Mutating a minibinder against a Lactuca DUF223 protein

The target is a DUF223 domain-containing protein from Lactuca.

Target sequence: MATPNITLIADVDVLRDDLTLKVRVINLWKHMSFNNKDDIWSIELILLDEQGTKIQATVWKKFLYRFKNIFKDGSAFYITSPSFASQKPDSFKITPQDQKLTFVQQTVVKECAEFSGSIFGFSFVDYQTVLSLQHPEDLSIDVIGLVVAITEMMKDNPDRSRHRLTIHIQDASGLQVHVNLWGDYAYKMQDYIDKNPPNQRVVVIIQFAKITVWRDRPSVNTYFTSSKLFINSDIDDINLFKKSLDGDDHPNSSSNTISVIESKQLSELDDFIVKTKLKTIAEIFEPLSIFI

Starting binder sequence: MTLAEAIEEIEKNDGDPIAFLKYLLKLMGPQNPKARAIVKKMRDEVHDVEEAGGDDAEEKILEVFREGLKAFGISDEDTDELVEAAKKQMQ

Structure prediction before any mutation:
């Protein structure tokens, strides 16, 4: 029998109810009640089609009994007859559409054996766009960069989810942005630094992050549990980025040292990073302070 | 379209109010911007009622349906009939 016609996400009419989408799940998390950790409010997904378009999707509590065990990060599916809903006003958009996909009674999900699209769906924004404040704060951002500086863990709030670790990341041109890693993301980064040699290059990707602007200074922040953090992962994007740092004329004398910045110095240094290089890549804070 | 034909469409869709409003959209032209705005608004209001839950969810959904039908210009008399037909299908 003929296969159903596949609708690309870019071509969706959100008021049609007879569409079939072919997608990979590239992120999945449970949205819990703020005051009731045992009460799942929804399952949230980020879906990617074969043309590289992403859309957020939601399984509401009413339909969890049908869909809660179907989806796995990295798996592909045919989704037939989904519905759509508007994003809440003033909500943070993980994907740029003003509509998200919803699963309803008539929705059918079938595993897809072959998917020829991107694995992770990265949409990197260049540092100039970040530093010139041209990226909306209400839209997610993906960034890649070389870690050149790290602060101590900020634990002013006893809640682990509010602990923060700031890193400075650098692109191949030498521009730098500040990234705030919150909660488990902070600990993942700290654990990696503690367990690895201090002279190793560390390239990170932060996907589905949020820009915050304070006194005209942007920072990239992990967003609750919907961000993804890749640290020196063996993936093409990181490997290509590392190769771009080596350039044919790049001197082999450079150190891959990560500087440790105290919290007080960080405030003063934030003013300089947009306009000046952080200390040269070769400049060293003692890496052993990271392991403590 | 007659009232009887509209009631048959409601029954065909098991009383689903948004399915019927989408049917009206098709009749007016599926790209009609005013009609599309009505259906999107009513769809989102139904989702809000279902998300909130509660024992009165069905009653609230039928009120959203009534609002949508009136926005499409359906008379009060026909609106009452169509809402009652949807209510009977929902049981």
């Amino acid at each position: 029998m003929a296969t159903p016609n596949i609708t690309l996400i870019a071509d969706v009419d959100v008021l049609r109810d007879d569409l079939t989408l072919k997608v990979r799940v590239i992120n999945l998390w449970k949205h819990m009640s703020f005051n009731n950790k045992d009460d799942i409010w929804s399952i949230e997904l980020i879906l990617l089609d074969e043309q590289g378009t992403k859309i957020q999707a939601t399984v509401w509590k009413k339909f969890l009994y049908r869909f809660k065990n179907i989806f796995k990060d990295g798996s592909a599916f045919y989704i037939t007859s989904p519905s759509f809903a508007s994003q809440k006003p003033d909500s943070f958009k993980i994907t740029p559409q003003d509509q998200k996909l919803t699963f309803v009674q008539q929705t059918v999900v079938k595993e897809c054996a072959e998917f020829s699209g991107s694995i992770f769906g990265f949409s990197f924004v260049d540092y100039q766009t970040v530093l010139s404040l041209q990226h909306p704060e209400d839209l997610s951002i993906d960034v890649i960069g070389l870690v050149v500086a790290i602060t101590e863990m900020m634990k002013d709030n006893p809640d682990r989810s509010r602990h923060r670790l700031t890193i400075h990341i650098q692109d191949a041109s030498g521009l730098q942005v500040h990234v705030n890693l919150w909660g488990d993301y902070a600990y993942k980064m700290q654990d990696y630094i503690d367990k690895n040699p201090p002279n190793q290059r560390v390239v990170v990707i932060i996907q589905f992050a949020k820009i915050t602007v304070w006194r005209d200074r942007p920072s990239v922040n992990t967003y609750f549990t919907s961000s993804k953090l890749f640290i020196n992962s063996d993936i093409d994007d990181i490997n290509l980025f590392k190769k771009s740092l080596d350039g044919d004329d790049h001197p082999n004398s450079s150190s891959n040292t990560i500087s440790v910045i105290e919290s007080k110095q960080l405030s003063e240094l934030d003013d300089f990073i947009v306009k000046t290089k952080l200390k040269t890549i070769a400049e060293i804070f003692e890496p052993l302070s990271i392991f403590i | 379209m007659t009232l009887a034909e509209a009631i048959e469409e409601i029954e065909k869709n098991d009383g689903d109010p948004i399915a019927f409003l989408k049917y009206l959209l098709k009749l007016m032209g599926p790209q009609n911007p005013k009609a599309r705005a009505i259906v999107k608004k009513m769809r989102d209001e139904v989702h809000d009622v279902e998300e909130a839950g509660g024992d009165d969810a069905e009653e609230k959904i039928l009120e959203v349906f009534r609002e949508g039908l009136k926005a499409f210009g359906i008379s009060d008399e026909d609106t009452d009939e169509l809402v009652e037909a949807a209510k009977k299908q929902m049981q």

All structures here are computer models, and every effect on binding is predicted from them rather than measured.

What happens with A to N at position 19, a site on the binder's second helix that has no lasting contact with the target?

Prediction: The design comes out behind the starting binder, which remains the current lead. N19 only grazes target Q106, so the amide may shed some water without gaining a good partner.

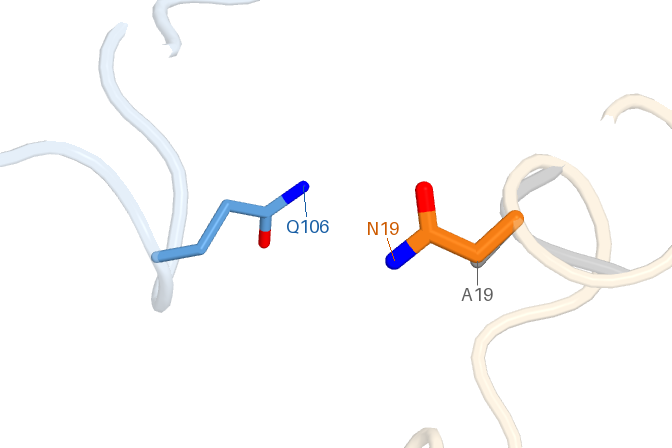
A to N at position 19 near target Q106, with the old binder overlaid on the new pose, the old side chain gray, the new one orange and the target residue blue. Each close-up shows one of several predicted models, with close polar atoms joined by dashes; the discussion ignores those that don't recur across predictions.

How does the binder fare with L to K at position 25 and Q to H at position 31? L25, on helix 2, rests against target L15, while Q31, in a loop, brushes target D13.

Prediction: It falls far behind, and no reliable bound arrangement emerges. A charge beside the hydrophobic target L15 is a plausible cause, though the two mutations are not separated.

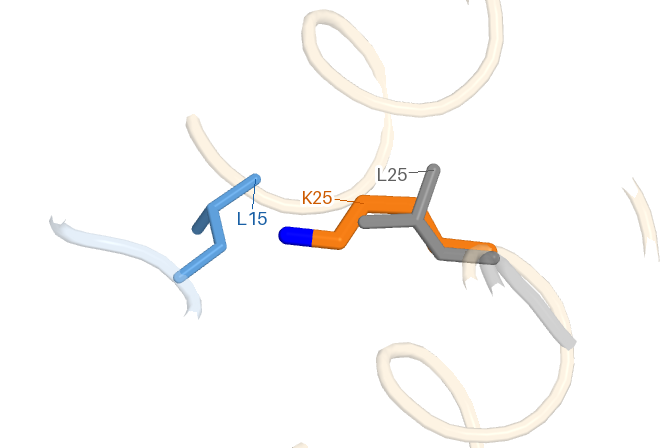
L to K at position 25 beside target L15, with the variant overlaid on the earlier design's pose.

Binder E50, on helix 3, forms a salt bridge with target K62. What follows from E to Y at position 50?

Prediction: This design comes out far ahead and becomes the current lead. Y50 packs against target W60, K62 and F63, suggesting that this largely aromatic patch rewards a broad ring more than a charge pair. Binder H47 also gains a hydrogen bond to target T102, and binder E51 a backbone hydrogen bond with target W41.

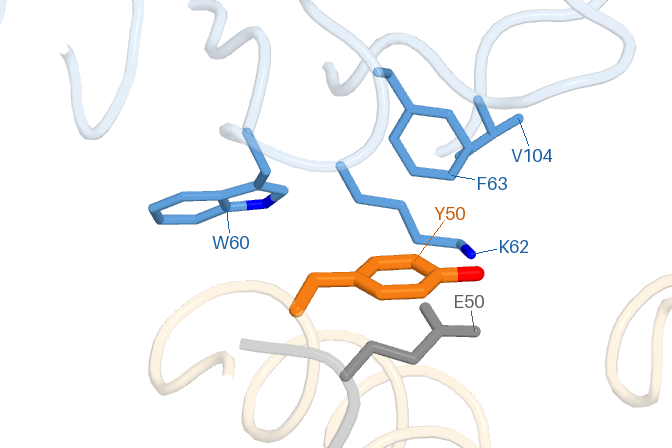
E to Y at position 50, with target W60, K62, F63 and V104.

What about H to Y at position 47 with Y to W at position 50? On helix 3, H47 touches target A85 and hydrogen-bonds to T102, while Y50 covers target W60, K62 and F63.

Prediction: The pair lands far behind the current lead. W50 keeps the same partners, but Y47 trades target T102 for contacts with W60 and V104 and a hydrogen bond to S83. Binder E51 loses its packing against target W60. The larger rings may crowd this area, though neither can be blamed alone.

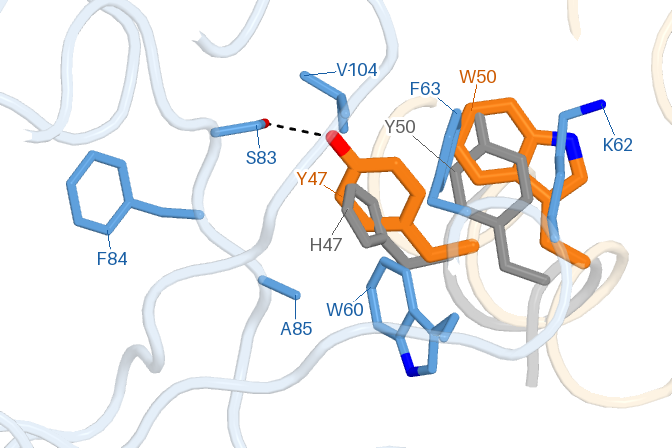
H to Y at position 47 and Y to W at position 50, with target residues including W60, F63, S83 and V104.

Binder K22, on helix 2, leans on target L15, and binder D44, on helix 3, hydrogen-bonds to the backbone and side chain of target S86. What do K to L at position 22 and D to L at position 44 do?

Prediction: They put the design far behind, with no dependable placement on the target. Leucine cannot replace aspartate's hydrogen bonds, which may explain the result, but position 22 could also contribute.

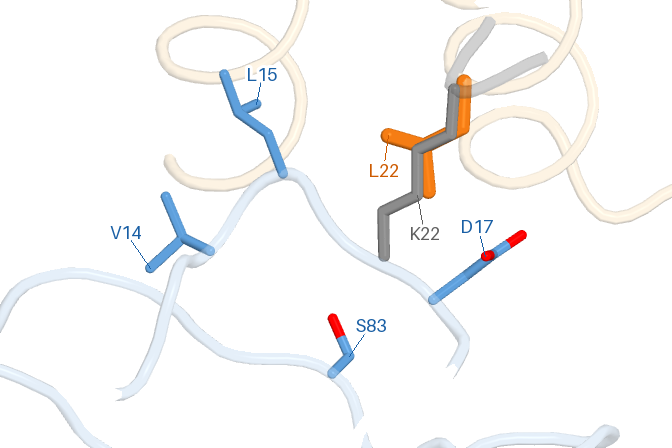
K to L at position 22, with target V14, L15, D17 and S83.

What is the effect of R to F at position 43? This helix 3 arginine lies against target F84 and A85 and hydrogen-bonds to S86, Q99 and the F84 backbone.

Prediction: The design comes out far behind, and its position on the target is uncertain. A rigid ring without hydrogen-bonding groups probably leaves this polar site unsatisfied.

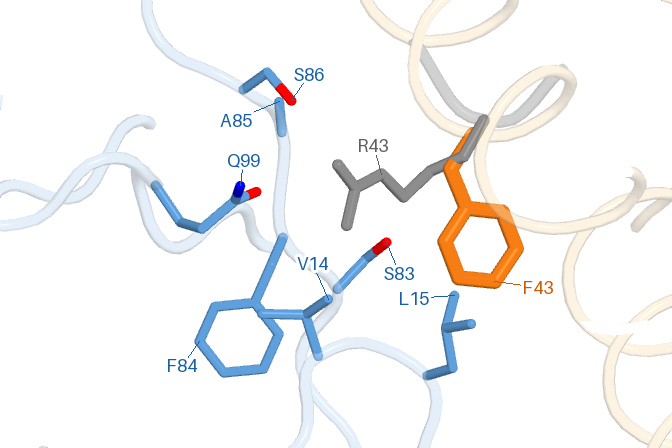
R to F at position 43, with target residues including F84, A85, S86 and Q99.

Binder Y50 spans target W60, K62 and F63. How does Y to I at position 50 compare?

Prediction: It ends up far behind the current lead. I50 reaches only target W60, so hydrophobicity without the ring's breadth appears insufficient.

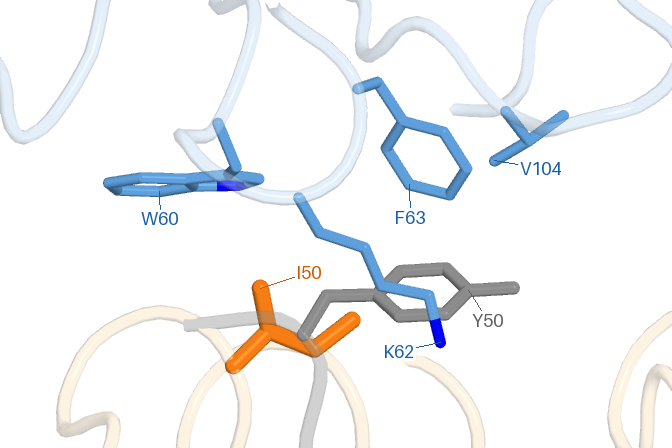
Y to I at position 50, with target W60, K62, F63 and V104.

What comes of A to N at position 19 together with R to Q at position 43? In the current lead, A19 grazes target Q106, and R43 bonds to target S86, Q99 and the F84 backbone.

Prediction: The design comes out ahead, and both mutations join Y50 in the current lead. N19 hydrogen-bonds to target Q106, and Q43 to the backbones of target V14 and F84. Binder K40 takes over the bonds to target S86 and Q99 and touches V14, while binder K22 leaves target L15. Glutamine may make room for K40, but neither mutation is tested alone in this background, so the credit cannot be divided.

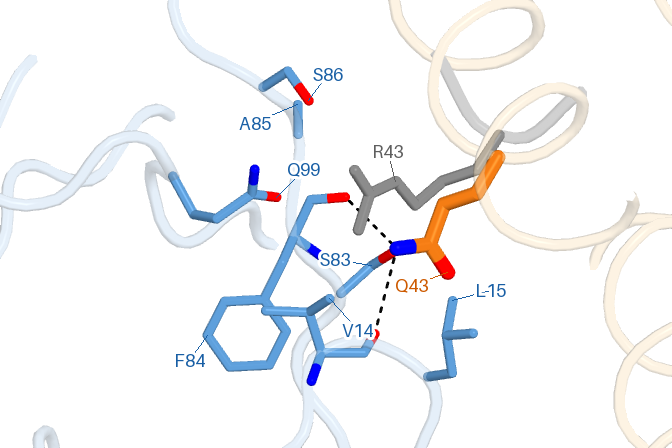
R to Q at position 43, with target residues including V14, F84, S86 and Q99.

Binder L25 sits against target L15. Where does L to A at position 25 leave the design?

Prediction: It drops far behind. A25 still touches target L15, but binder K40 loses its contacts with target V14, L15 and S86. Despite new contacts from binder D16 and R36 to target Q106 and V14, respectively, leucine's nonpolar bulk seems needed to support this region.

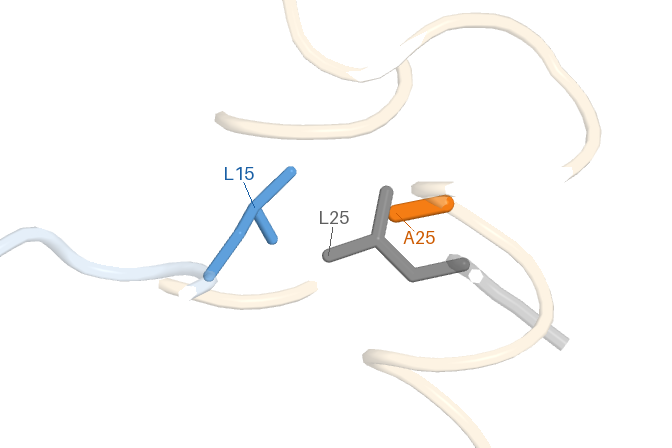
L to A at position 25, beside target L15.

What happens with Q to S at position 43, where glutamine links the backbones of target V14 and F84?

Prediction: Serine comes out far behind, even though binder K22 regains target L15. S43 only skims target S83 and F84 and is probably too short to bridge the two backbone sites.

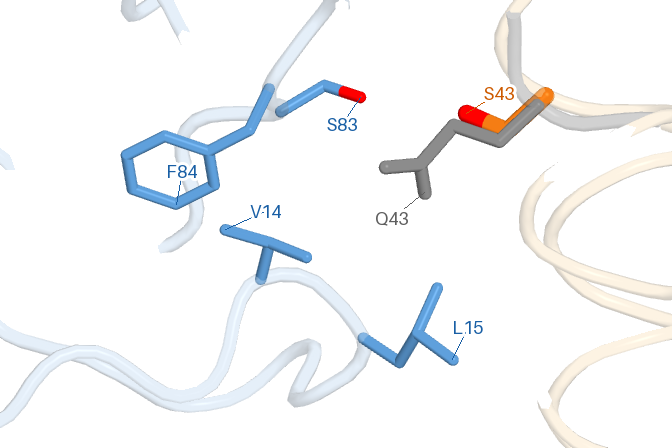
Q to S at position 43, with target V14, L15, S83 and F84.

And Q to E at position 43, which exchanges the amide bonded to target V14 and F84 for a similarly sized carboxylate?

Prediction: This design falls behind the current lead. E43 bonds to target S83 instead, and binder K40 switches from target S86 to the F84 backbone. A charged carboxylate cannot donate hydrogen bonds, which suggests that the site favors a donor as well as sufficient length.

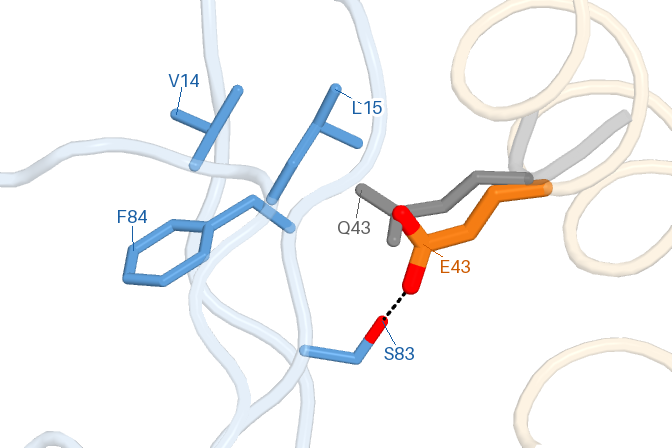
Q to E at position 43, with target V14, L15, S83 and F84.

Binder K40, on helix 3, lies along target V14 and L15 and hydrogen-bonds to S86 and Q99. How does K to F at position 40 fare?

Prediction: It comes out behind. F40 packs against target V14, L15 and Q99 but makes neither hydrogen bond. Lysine likely suits this mixed surface because it has both a hydrocarbon stem and a polar tip.

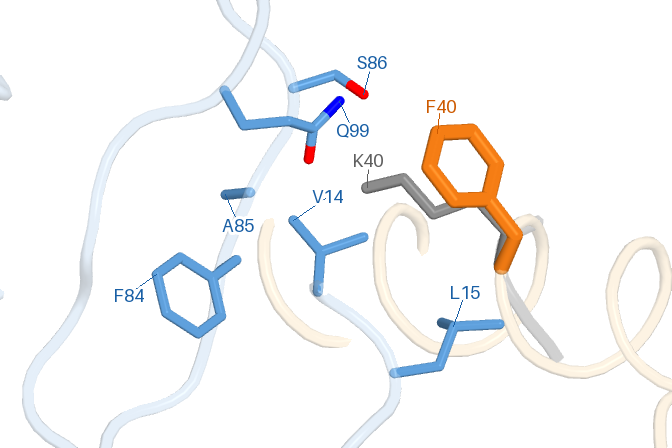
K to F at position 40, with target residues including V14, L15, S86 and Q99.

What results from Y to M at position 50, putting a flexible chain where the ring meets target W60, K62 and F63?

Prediction: The design lands far behind. M50 keeps target W60 and K62 but misses F63, and binder H47 loses target T102, although binder K22 and Q43 gain contacts. As with isoleucine, incomplete coverage of the aromatic patch is a likely cause.

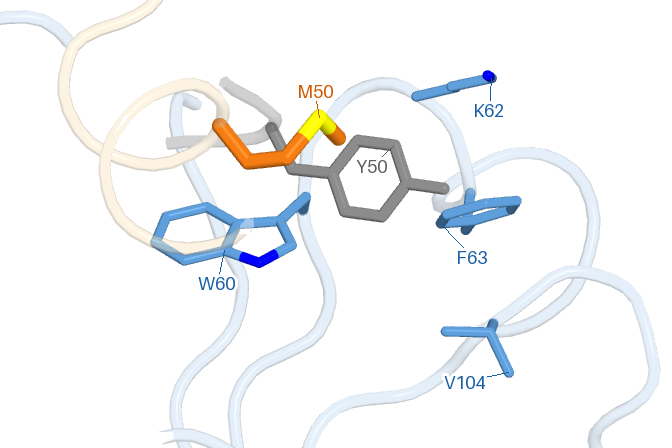
Y to M at position 50, with target W60, K62, F63 and V104.

Binder N19 hydrogen-bonds to target Q106, while binder H47 now bonds to target S83 and T102 and touches A85. What do N to W at position 19 and H to Y at position 47 bring?

Prediction: Together they come out behind. W19 rests on target D17 and Q106, and Y47 on target W60, A85 and T102. The hydrogen bonds lost at both positions may outweigh this packing and new contacts from binder N13 and K22, but each mutation's share is unknown.

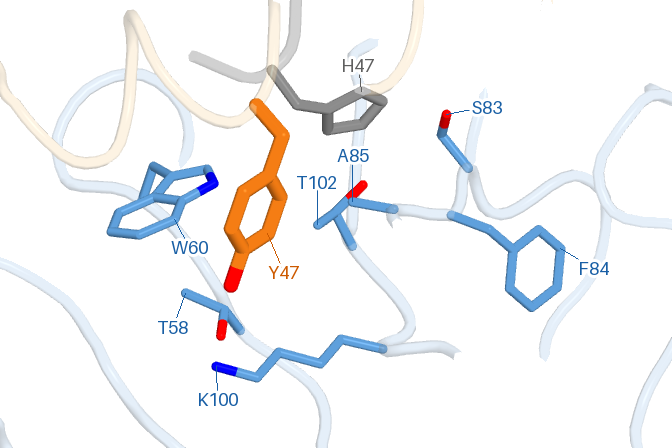
H to Y at position 47, with target residues including W60, S83, A85 and T102.

What about D to E at position 48 with E to K at position 67? D48, on helix 3, forms a salt bridge with target K88, and E67, on helix 4, has no persistent target contact.

Prediction: The design comes out ahead and becomes the current lead. Neither E48 nor K67 touches the target consistently, so the contacts do not explain the gain.

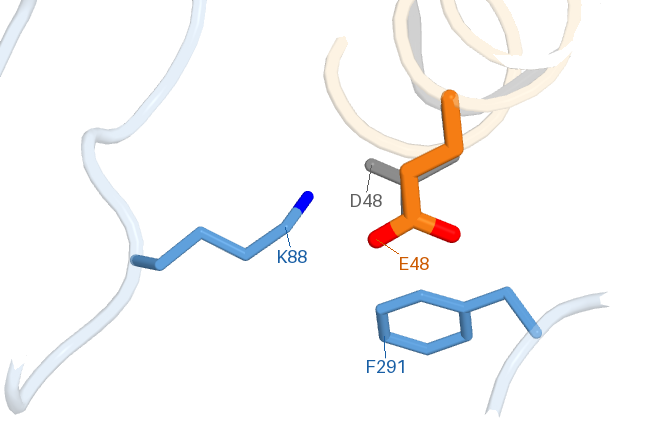
D to E at position 48, with target K88 and F291.

This last design is the best overall, far ahead of the starting binder in the prediction and with a confidently modelled interface. It carries N19, Q43, E48, Y50 and K67.

Final binder sequence: MTLAEAIEEIEKNDGDPINFLKYLLKLMGPQNPKARAIVKKMQDEVHEVYEAGGDDAEEKILEVFRKGLKAFGISDEDTDELVEAAKKQMQ

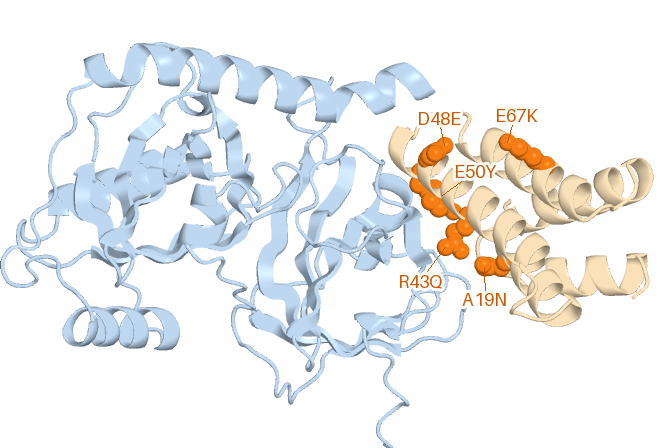
The final complex, with the target pale blue, the binder pale orange and side chains that differ from the start as orange spheres.

The predictions favor a binder whose third helix carries most of the interface. Tyrosine is preferred at position 50, covering target W60, K62 and F63. Glutamine at 43, introduced together with asparagine at 19, reaches the backbones of target V14 and F84, and lysine at 40 combines packing with hydrogen bonding. The best design also keeps binder D44 bonded to target S86 and binder H47 to target T102, though neither was mutated alone.

Around target L15, the predictions favor nonpolar packing from binder L25, accompanied by V39 and the stems of R36 and K40. Binder K26, R36 and E51 add modelled salt bridges to target D17, D13 and K88, respectively, whose individual value is untested.

The predictions disfavor shrinking binder position 25, using glutamate, isoleucine or methionine at 50, placing phenylalanine at 40, or putting a short, acidic or aromatic side chain at 43. Lysine at 25, leucine at 44, tyrosine at 47 and tryptophan at 50 also call for caution, although each comes out behind only as part of a pair.